Substitutions in a nanobody against a HicA family toxin

The target was a type II toxin-antitoxin system HicA family toxin from unclassified Actinomycetes, possibly a single domain of it.

Target sequence: MKRRDLIHKLIRAAKLIDGSAIGIDTRGKHDKLLYKDLRVPIPRHHEISVGTTRAIFQAFEGHFGKDWWRND

Starting nanobody, numbered sequentially along the chain: EVQLVESGGGLVQPGGSLRLSCTASGMISSINIMGWYRQAPGNQRELAATIGPRGITKYADSVKGRFTISRDKNTVYLQMNSLKPEDTAVYYCHLLQLGRRGDLADYWGQGTQVTVSS

All structures and outcomes here were computed, and none was tested by experiment.

1. R100P replaced the binder's Arg100 in CDR3, which lay against target Asn71 and hydrogen bonded through its backbone to target Lys9. The mutant complex was predicted to be about as tight as that of the parent sequence (the best design so far), which was kept. Proline preserved the backbone bond but gave up Asn71, suggesting that the arginine side chain added little.

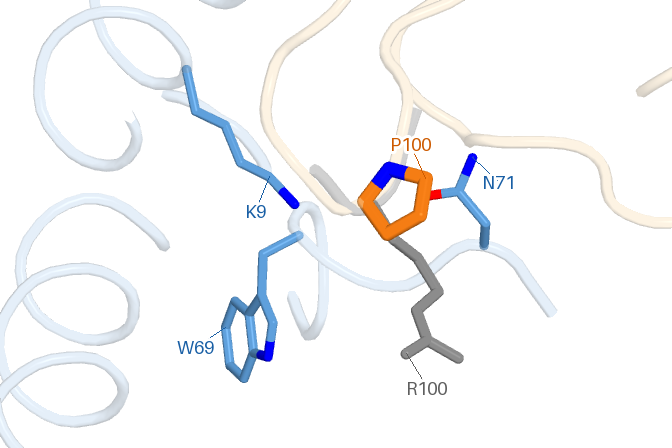
R100P, with the old side chain in gray, the new one in orange, and target Lys9, Trp69 and Asn71 in blue. Throughout, dashed lines are the polar contacts of just the one model drawn; only those that persist from model to model count as bonds in the text.

2. R101N and L104G changed CDR3, where Arg101 grazed target Met1 and Leu104 rested on target Arg12 and Leu16. Introducing them lowered predicted binding, and they were dropped. Asn101 only brushed target Asp5 and His8, Gly104 hardly reached Arg12, and binder Pro53 lost Leu16. Removing leucine's nonpolar bulk was a plausible cause, though it was not tested alone.

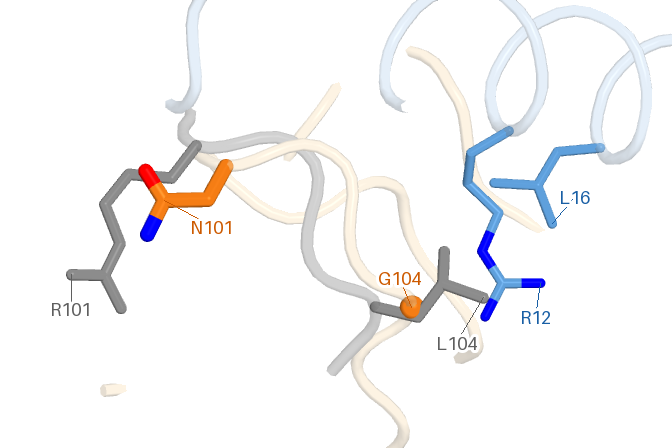
L104G and R101N with target Arg12 and Leu16.

3. I33L and L104I swapped isomers at CDR1 Ile33, which touched target Leu16, and at Leu104, which touched target Arg12 and Leu16. Against the target, this form was predicted to perform far worse than the parent sequence. Both new residues kept those partners, and only binder Pro53 lost its contact with Leu16. Side-chain branching may have mattered, but the contacts did not explain so large a drop.

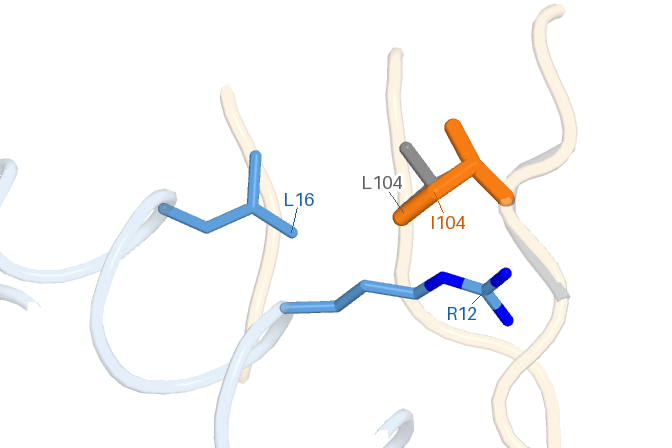
L104I with target Arg12 and Leu16.

4. S29H and R100D altered CDR1 Ser29, which skimmed target Trp68, Arg70 and Asn71, and Arg100, which met target Lys9 and Asn71. Versus the parent sequence, the mutant was modelled to bind worse. Both new residues hydrogen bonded to Asn71, and binder Ser30 engaged Trp68 and Arg70. However, binder Leu98 lost Trp68 and Asn71, and binder Leu104 left target Leu16. The added polar bonds apparently did not repay the lost packing.

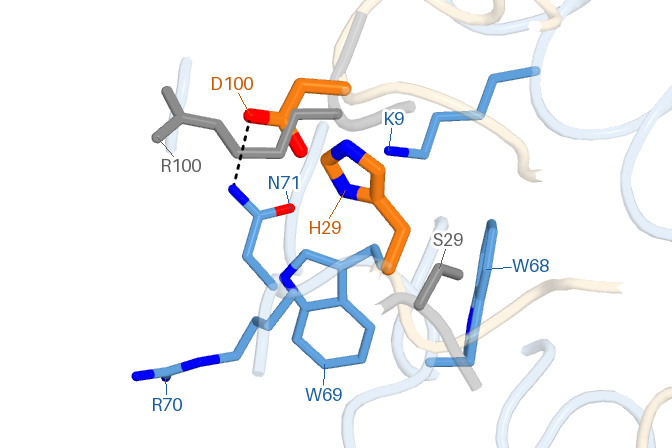
R100D and S29H with target Lys9, Trp68, Arg70 and Asn71.

5. S29N, G99Q, R100Y and G102F came together. Binder Ser29 lay loosely by the target's C-terminal loop, Gly99 and Arg100 sat by target Lys9 and Asn71, and the Gly102 backbone bonded to target Arg12. The resulting complex was predicted to be far looser than with the parent sequence. The mutant could not be placed reliably, so its contacts were unknown. Replacing two glycines may have disrupted the shape of CDR3.

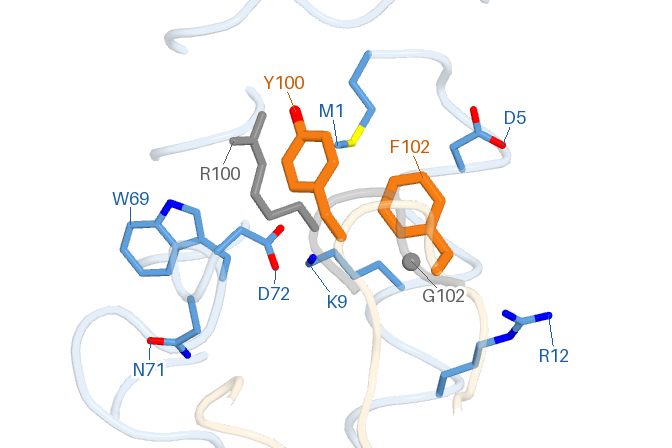
R100Y and G102F with target residues including Lys9, Arg12 and Asn71.

6. D106P replaced Asp106, a CDR3 residue with no lasting contact with the target. Introducing it raised predicted binding, and this mutant became the parent sequence. Pro106 made no lasting contact either, while binder Leu96 and Leu98 eased off target Leu16 and Arg12, respectively. The contacts did not explain the gain, although proline's restricted backbone may have steadied the loop.

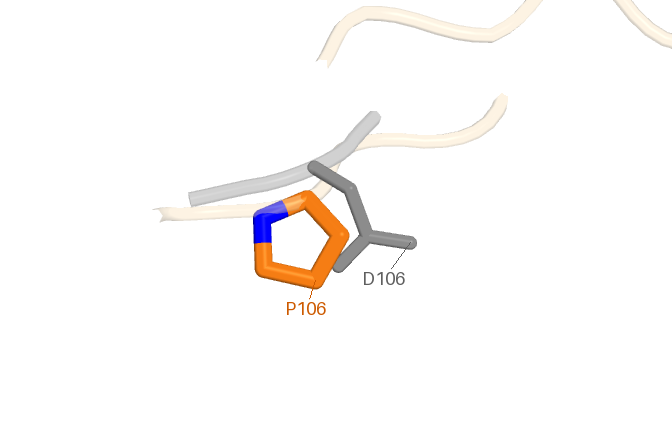
D106P, with no target residue near enough to be drawn.

7. N32M and L104F changed CDR1 Asn32, which grazed target Leu16, and Leu104, which lay on target Arg12 and Leu16. This form was predicted to perform worse against the target than the parent sequence. Met32 had no stable partner, whereas Phe104 added target Lys15, and binder Leu96 and Leu98 regained Leu16 and Arg12. The extra contacts left the decline unexplained; either substitution might have strained its loop.

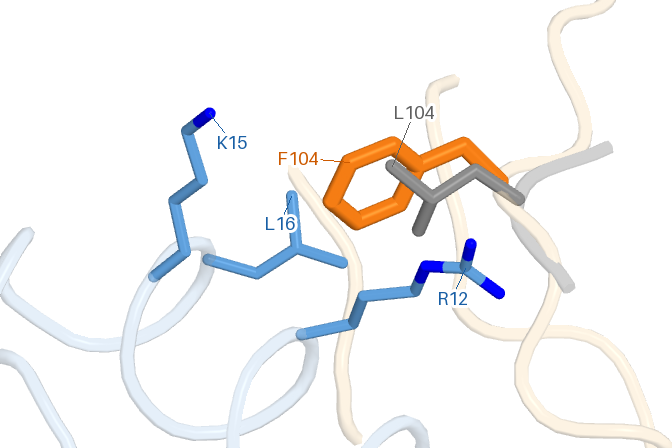
L104F with target Arg12, Lys15 and Leu16.

8. S30R lengthened CDR1 Ser30, which had only brushed target Trp68 and Arg70. The mutant was predicted to bind about as well as the parent sequence and was not adopted. Arg30 lay along target Asp67, Trp68, Arg70 and Asp72, formed a salt bridge with Asp72, and bonded to the target backbone at Lys66 and Arg70. Binder Leu98 regained target Arg12 but lost Trp68 and Asn71, and binder Pro53 lost target Leu16, so gains and losses perhaps cancelled.

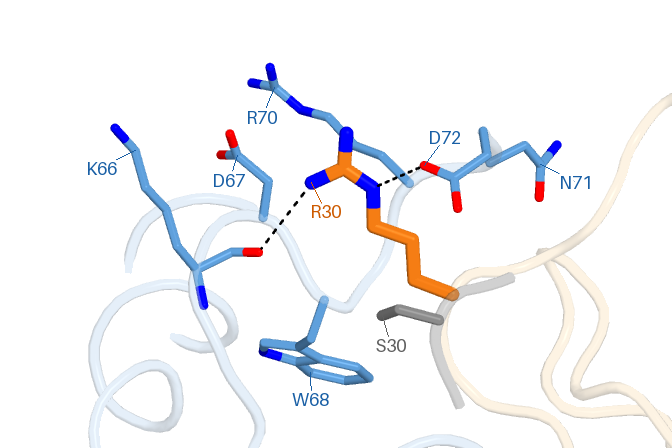
S30R with target Lys66, Asp67, Trp68, Arg70 and Asp72.

9. S30R was combined with I33V, R54L and R100P. Binder Ser30 grazed target Trp68 and Arg70, Ile33 touched target Leu16, and Arg100 met target Lys9 and Asn71. In CDR2, Arg54 lay on target Ile17 and formed a salt bridge with target Asp18. The complex was predicted to be tighter, and all four substitutions entered the parent sequence. Arg30 again paired with target Asp72, Val33 and Leu54 held Leu16 and Ile17, and Pro100 made only glancing contacts. Since S30R and R100P had each been neutral alone, the gain probably came from the aliphatic substitutions at this nonpolar patch or from the combination.

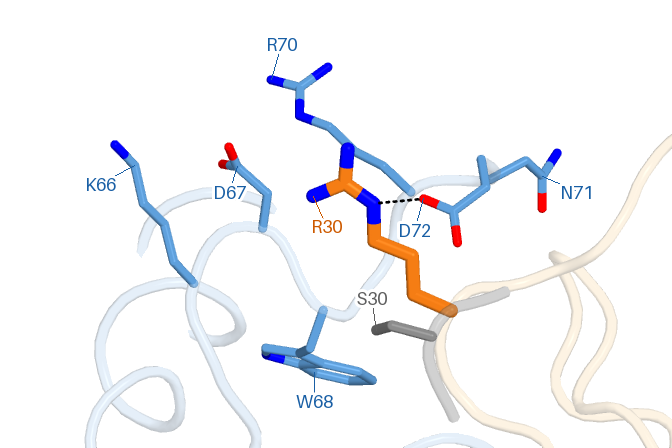
S30R with the target loop, including Trp68, Arg70 and Asp72.

10. I28T and I31L altered CDR1, where the Ile28 backbone bonded to that of target Asp72 and Ile31 nestled among target Ala13, Leu16, Ile17 and Trp68. Introducing them sharply lowered predicted binding. Thr28 kept the backbone bond, but Leu31 lost Leu16 and, among other shifts, binder Ile56 left target Asp18. Isoleucine's shape probably suited position 31 better, though I28T could not be ruled out.

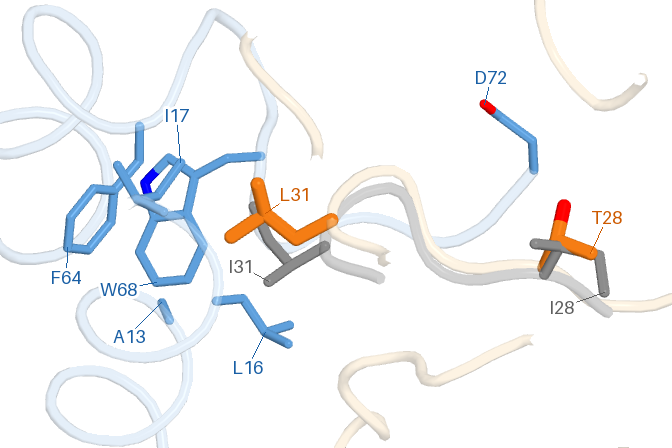
I31L and I28T with target Ala13, Leu16, Ile17, Trp68 and Asp72.

11. G52V added a side chain at CDR2 Gly52, which just reached target Leu16. Against the target, this form was predicted to perform far worse than the parent sequence. Val52 merely grazed Leu16 and Ile17. Despite gains elsewhere, binder Pro53 and Leu54 both came off target Ile17, and Ile56 came off target Asp18. Valine probably displaced CDR2, through its bulk or its narrower range of backbone angles.

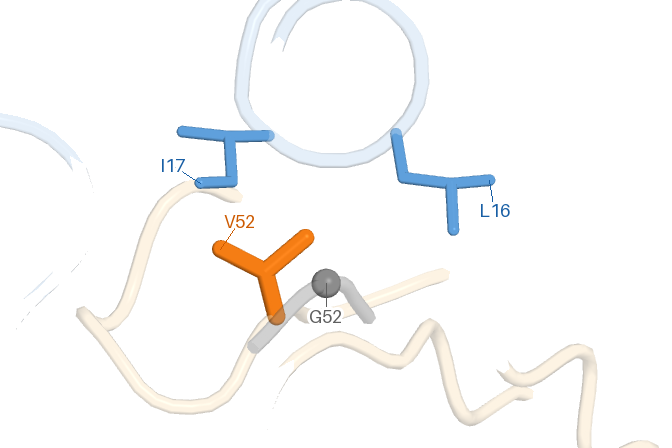
G52V with target Leu16 and Ile17.

12. S29T added a methyl group to binder Ser29, which lightly touched target Arg70 and Asn71. Versus the parent sequence, it was modelled to bind worse. Thr29 brushed only Asn71. Some contacts appeared elsewhere, but backbone bonds from binder Arg30 to target Arg70 and from binder Gly99 to target Lys9 disappeared. Branching next to the backbone may have shifted CDR1.

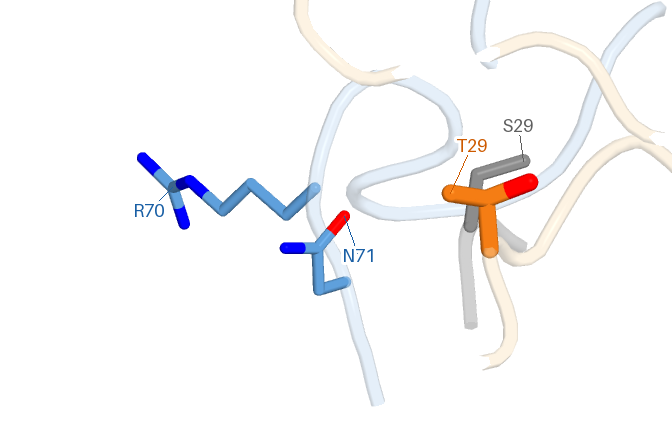
S29T with target Arg70 and Asn71.

13. R30S and I56N replaced binder Arg30, which spanned the target loop from Asp67 to Asp72, and CDR2 Ile56, which rested on target Asp18. The complex was predicted to be looser than with the parent sequence. Ser30 and Asn56 only skimmed target Trp68 and Ile17, respectively, although binder Pro53 and Leu98 recovered earlier contacts. Reduced packing at either substituted position could have been responsible.

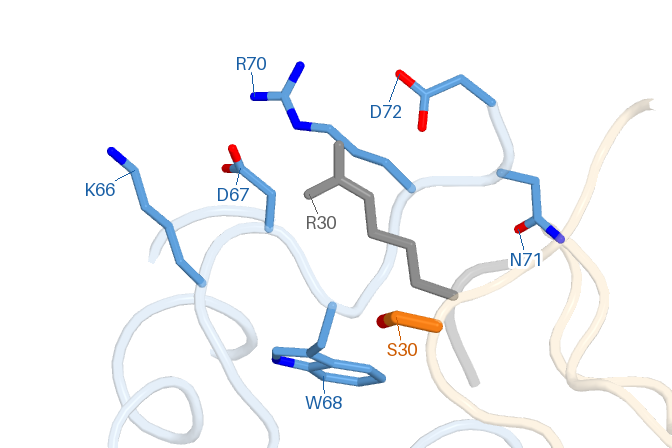
R30S with target Asp67, Trp68, Arg70 and Asp72.

14. R30S, L54T, I56V and L96M involved all three binder loops. Arg30 had held the target's C-terminal loop, Leu54 and Ile56 had covered target Ile17 and Asp18, and Leu96 had grazed target Leu16. Introducing the set greatly lowered predicted binding. All four new residues made only faint contact. Binder Ile31 gained target Phe64 and Leu98 regained target Trp68 and Asn71, but this apparently could not offset the shorter side chains in CDR1 and CDR2.

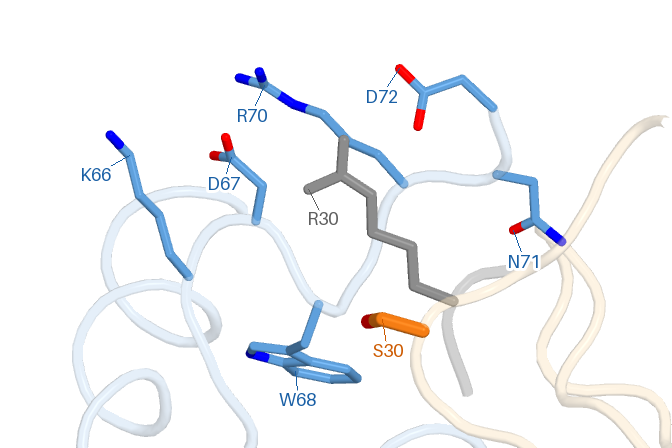
R30S with the target loop, including Lys66, Trp68 and Asp72.

15. I31N and L104I changed binder Ile31, seated among target Ala13, Leu16, Ile17 and Trp68, and Leu104, on target Arg12 and Leu16. This form was predicted to perform far worse against the target than the parent sequence. Asn31 lost Ala13 and Leu16, Ile104 moved to target Lys15, and binder Leu54 and Ile56 left their partners. A polar amide probably suited the nonpolar site poorly, though L104I may have contributed.

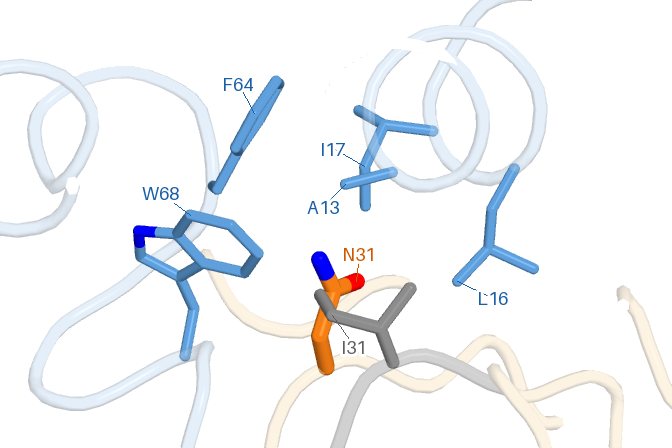
I31N with target Ala13, Leu16, Ile17, Phe64 and Trp68.

16. I28L, R30Q, G102S and D103Y were made together. Binder Ile28 and Arg30 held the target loop around Asp72, while Gly102 bonded to target Arg12 and Asp103 grazed it. Versus the parent sequence, the mutant was expected to bind far worse. Leu28 and Ser102 kept their backbone bonds, Ser102 added target Lys9, and Tyr103 stayed peripheral. Gln30 made only a bond to the backbone of target Asp67. Lost packing and charge at position 30, or lost glycine flexibility, may have been the cause.

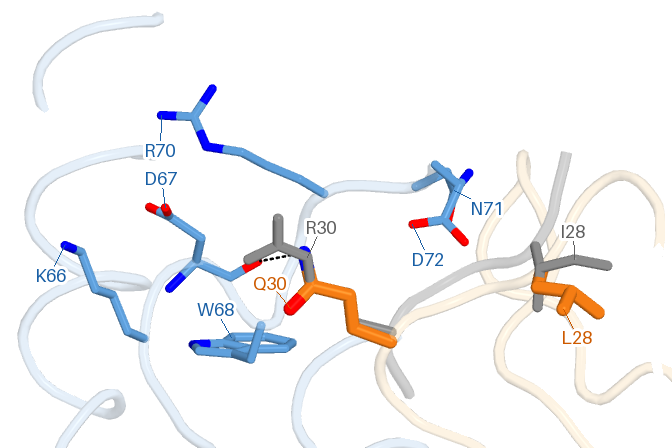
R30Q and I28L with target Asp67, Trp68, Arg70 and Asp72.

17. R30K and I56L replaced binder Arg30, which lay along the target loop and paired with Asp72, and Ile56, which touched target Asp18. The complex was predicted to be tighter, and both substitutions joined the parent sequence. Lys30 lay against target Trp68, Asn71 and Asp72 and bonded to the target backbone at Lys66 and Arg70. Leu56 kept Asp18, and the binder's framework Asn74 gained a hydrogen bond to Asp72. The salt bridge was gone, suggesting that fit mattered more, but neither substitution was tested alone.

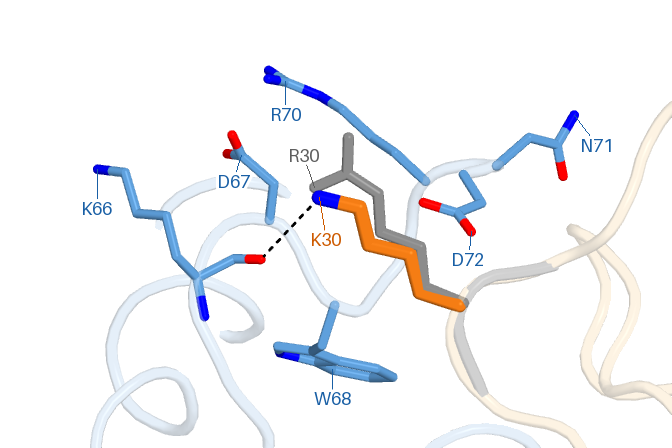
R30K with target Lys66, Trp68, Arg70, Asn71 and Asp72.

18. M27W, I28S, L56V and L104M changed binder Met27, which grazed target Asn71, Ile28, whose backbone bonded to target Asp72, and Leu56 and Leu104, which rested on target Asp18 and Arg12. Introducing them lowered predicted binding steeply. Trp27 settled on Asn71 and Met104 added target Leu16, but Ser28 lost the backbone bond and Val56 lost Asp18. Binder Lys30 and Asn74 also lost bonds to target Arg70 and Asp72, so a poorer hold on the target's tail was a plausible reason.

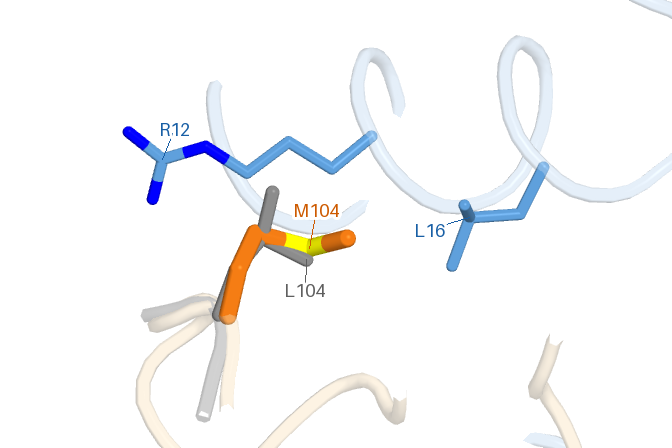
L104M with target Arg12 and Leu16.

19. K30R, G99E, P100D and L104I altered binder Lys30 on the target loop, Gly99, whose backbone bonded to target Lys9, Pro100, which skimmed target Met1 and Lys9, and Leu104 on target Arg12. This form was predicted to perform far worse than the parent sequence. Glu99 lost the backbone bond, yet Asp100 bonded to target Lys9 and Asn71, Ile104 added target Leu16, and binder Arg30 and Asp103 formed salt bridges with target Asp72 and Arg12. These contacts did not account for the drop; losing glycine and proline may have unsettled CDR3.

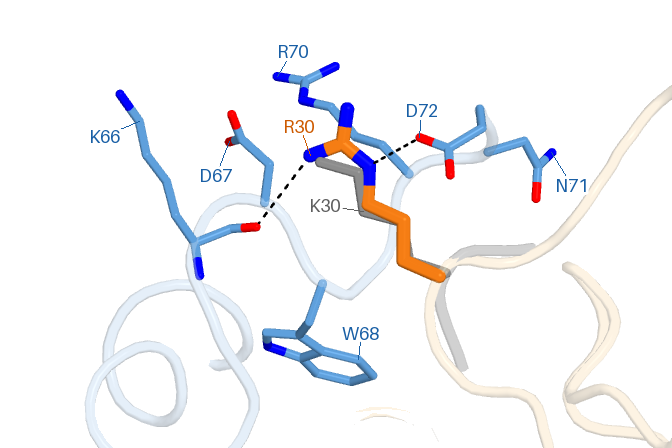
K30R with target Lys66, Asp67, Trp68, Arg70 and Asp72.

The best design was mutant 17, which differed from the start by S30K, I33V, R54L, I56L, R100P and D106P and was predicted to bind far better, with a confidently modelled interface.

Final sequence: EVQLVESGGGLVQPGGSLRLSCTASGMISKINVMGWYRQAPGNQRELAATIGPLGLTKYADSVKGRFTISRDKNTVYLQMNSLKPEDTAVYYCHLLQLGPRGDLAPYWGQGTQVTVSS

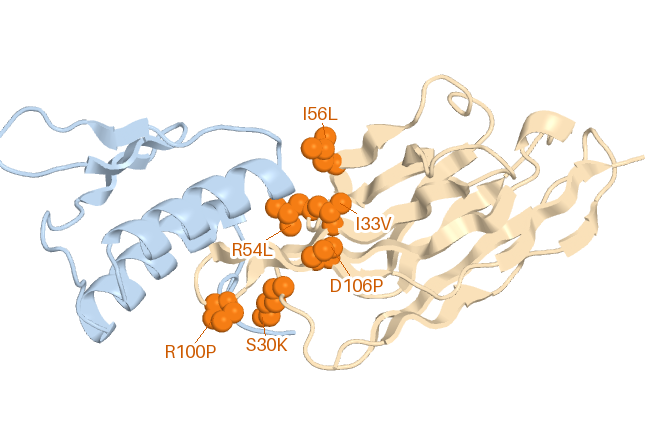
The whole final complex, with the target in pale blue, the binder in pale orange and side chains that differ from the start as orange spheres.

Overall, the predictions favored aliphatic side chains over the target helix from Lys9 to Ile17 and the adjoining Asp18. Binder Ile31 sat at the center, linking this helix to target Trp68, with binder Val33, Pro53, Leu54, Leu56, Leu98 and Leu104 around it. Along the target's C-terminal loop they favored a long, positively charged residue at binder position 30, lysine in the best design, supported by hydrogen bonds from binder Asn74 and the Ile28 backbone. In CDR3 they favored Pro106, tolerated Pro100, and retained Gly99 and Gly102, whose backbones bonded to target Lys9 and Arg12.

The clearest substitutions to avoid were G52V and S29T, each predicted to weaken binding on its own. Mutants that replaced binder Ile28, Ile31, Gly99, Gly102 or Leu104, or shortened residue 56, also fared worse, though always alongside other substitutions. Extra salt bridges and aromatic bulk were no reliable route to tighter predicted binding.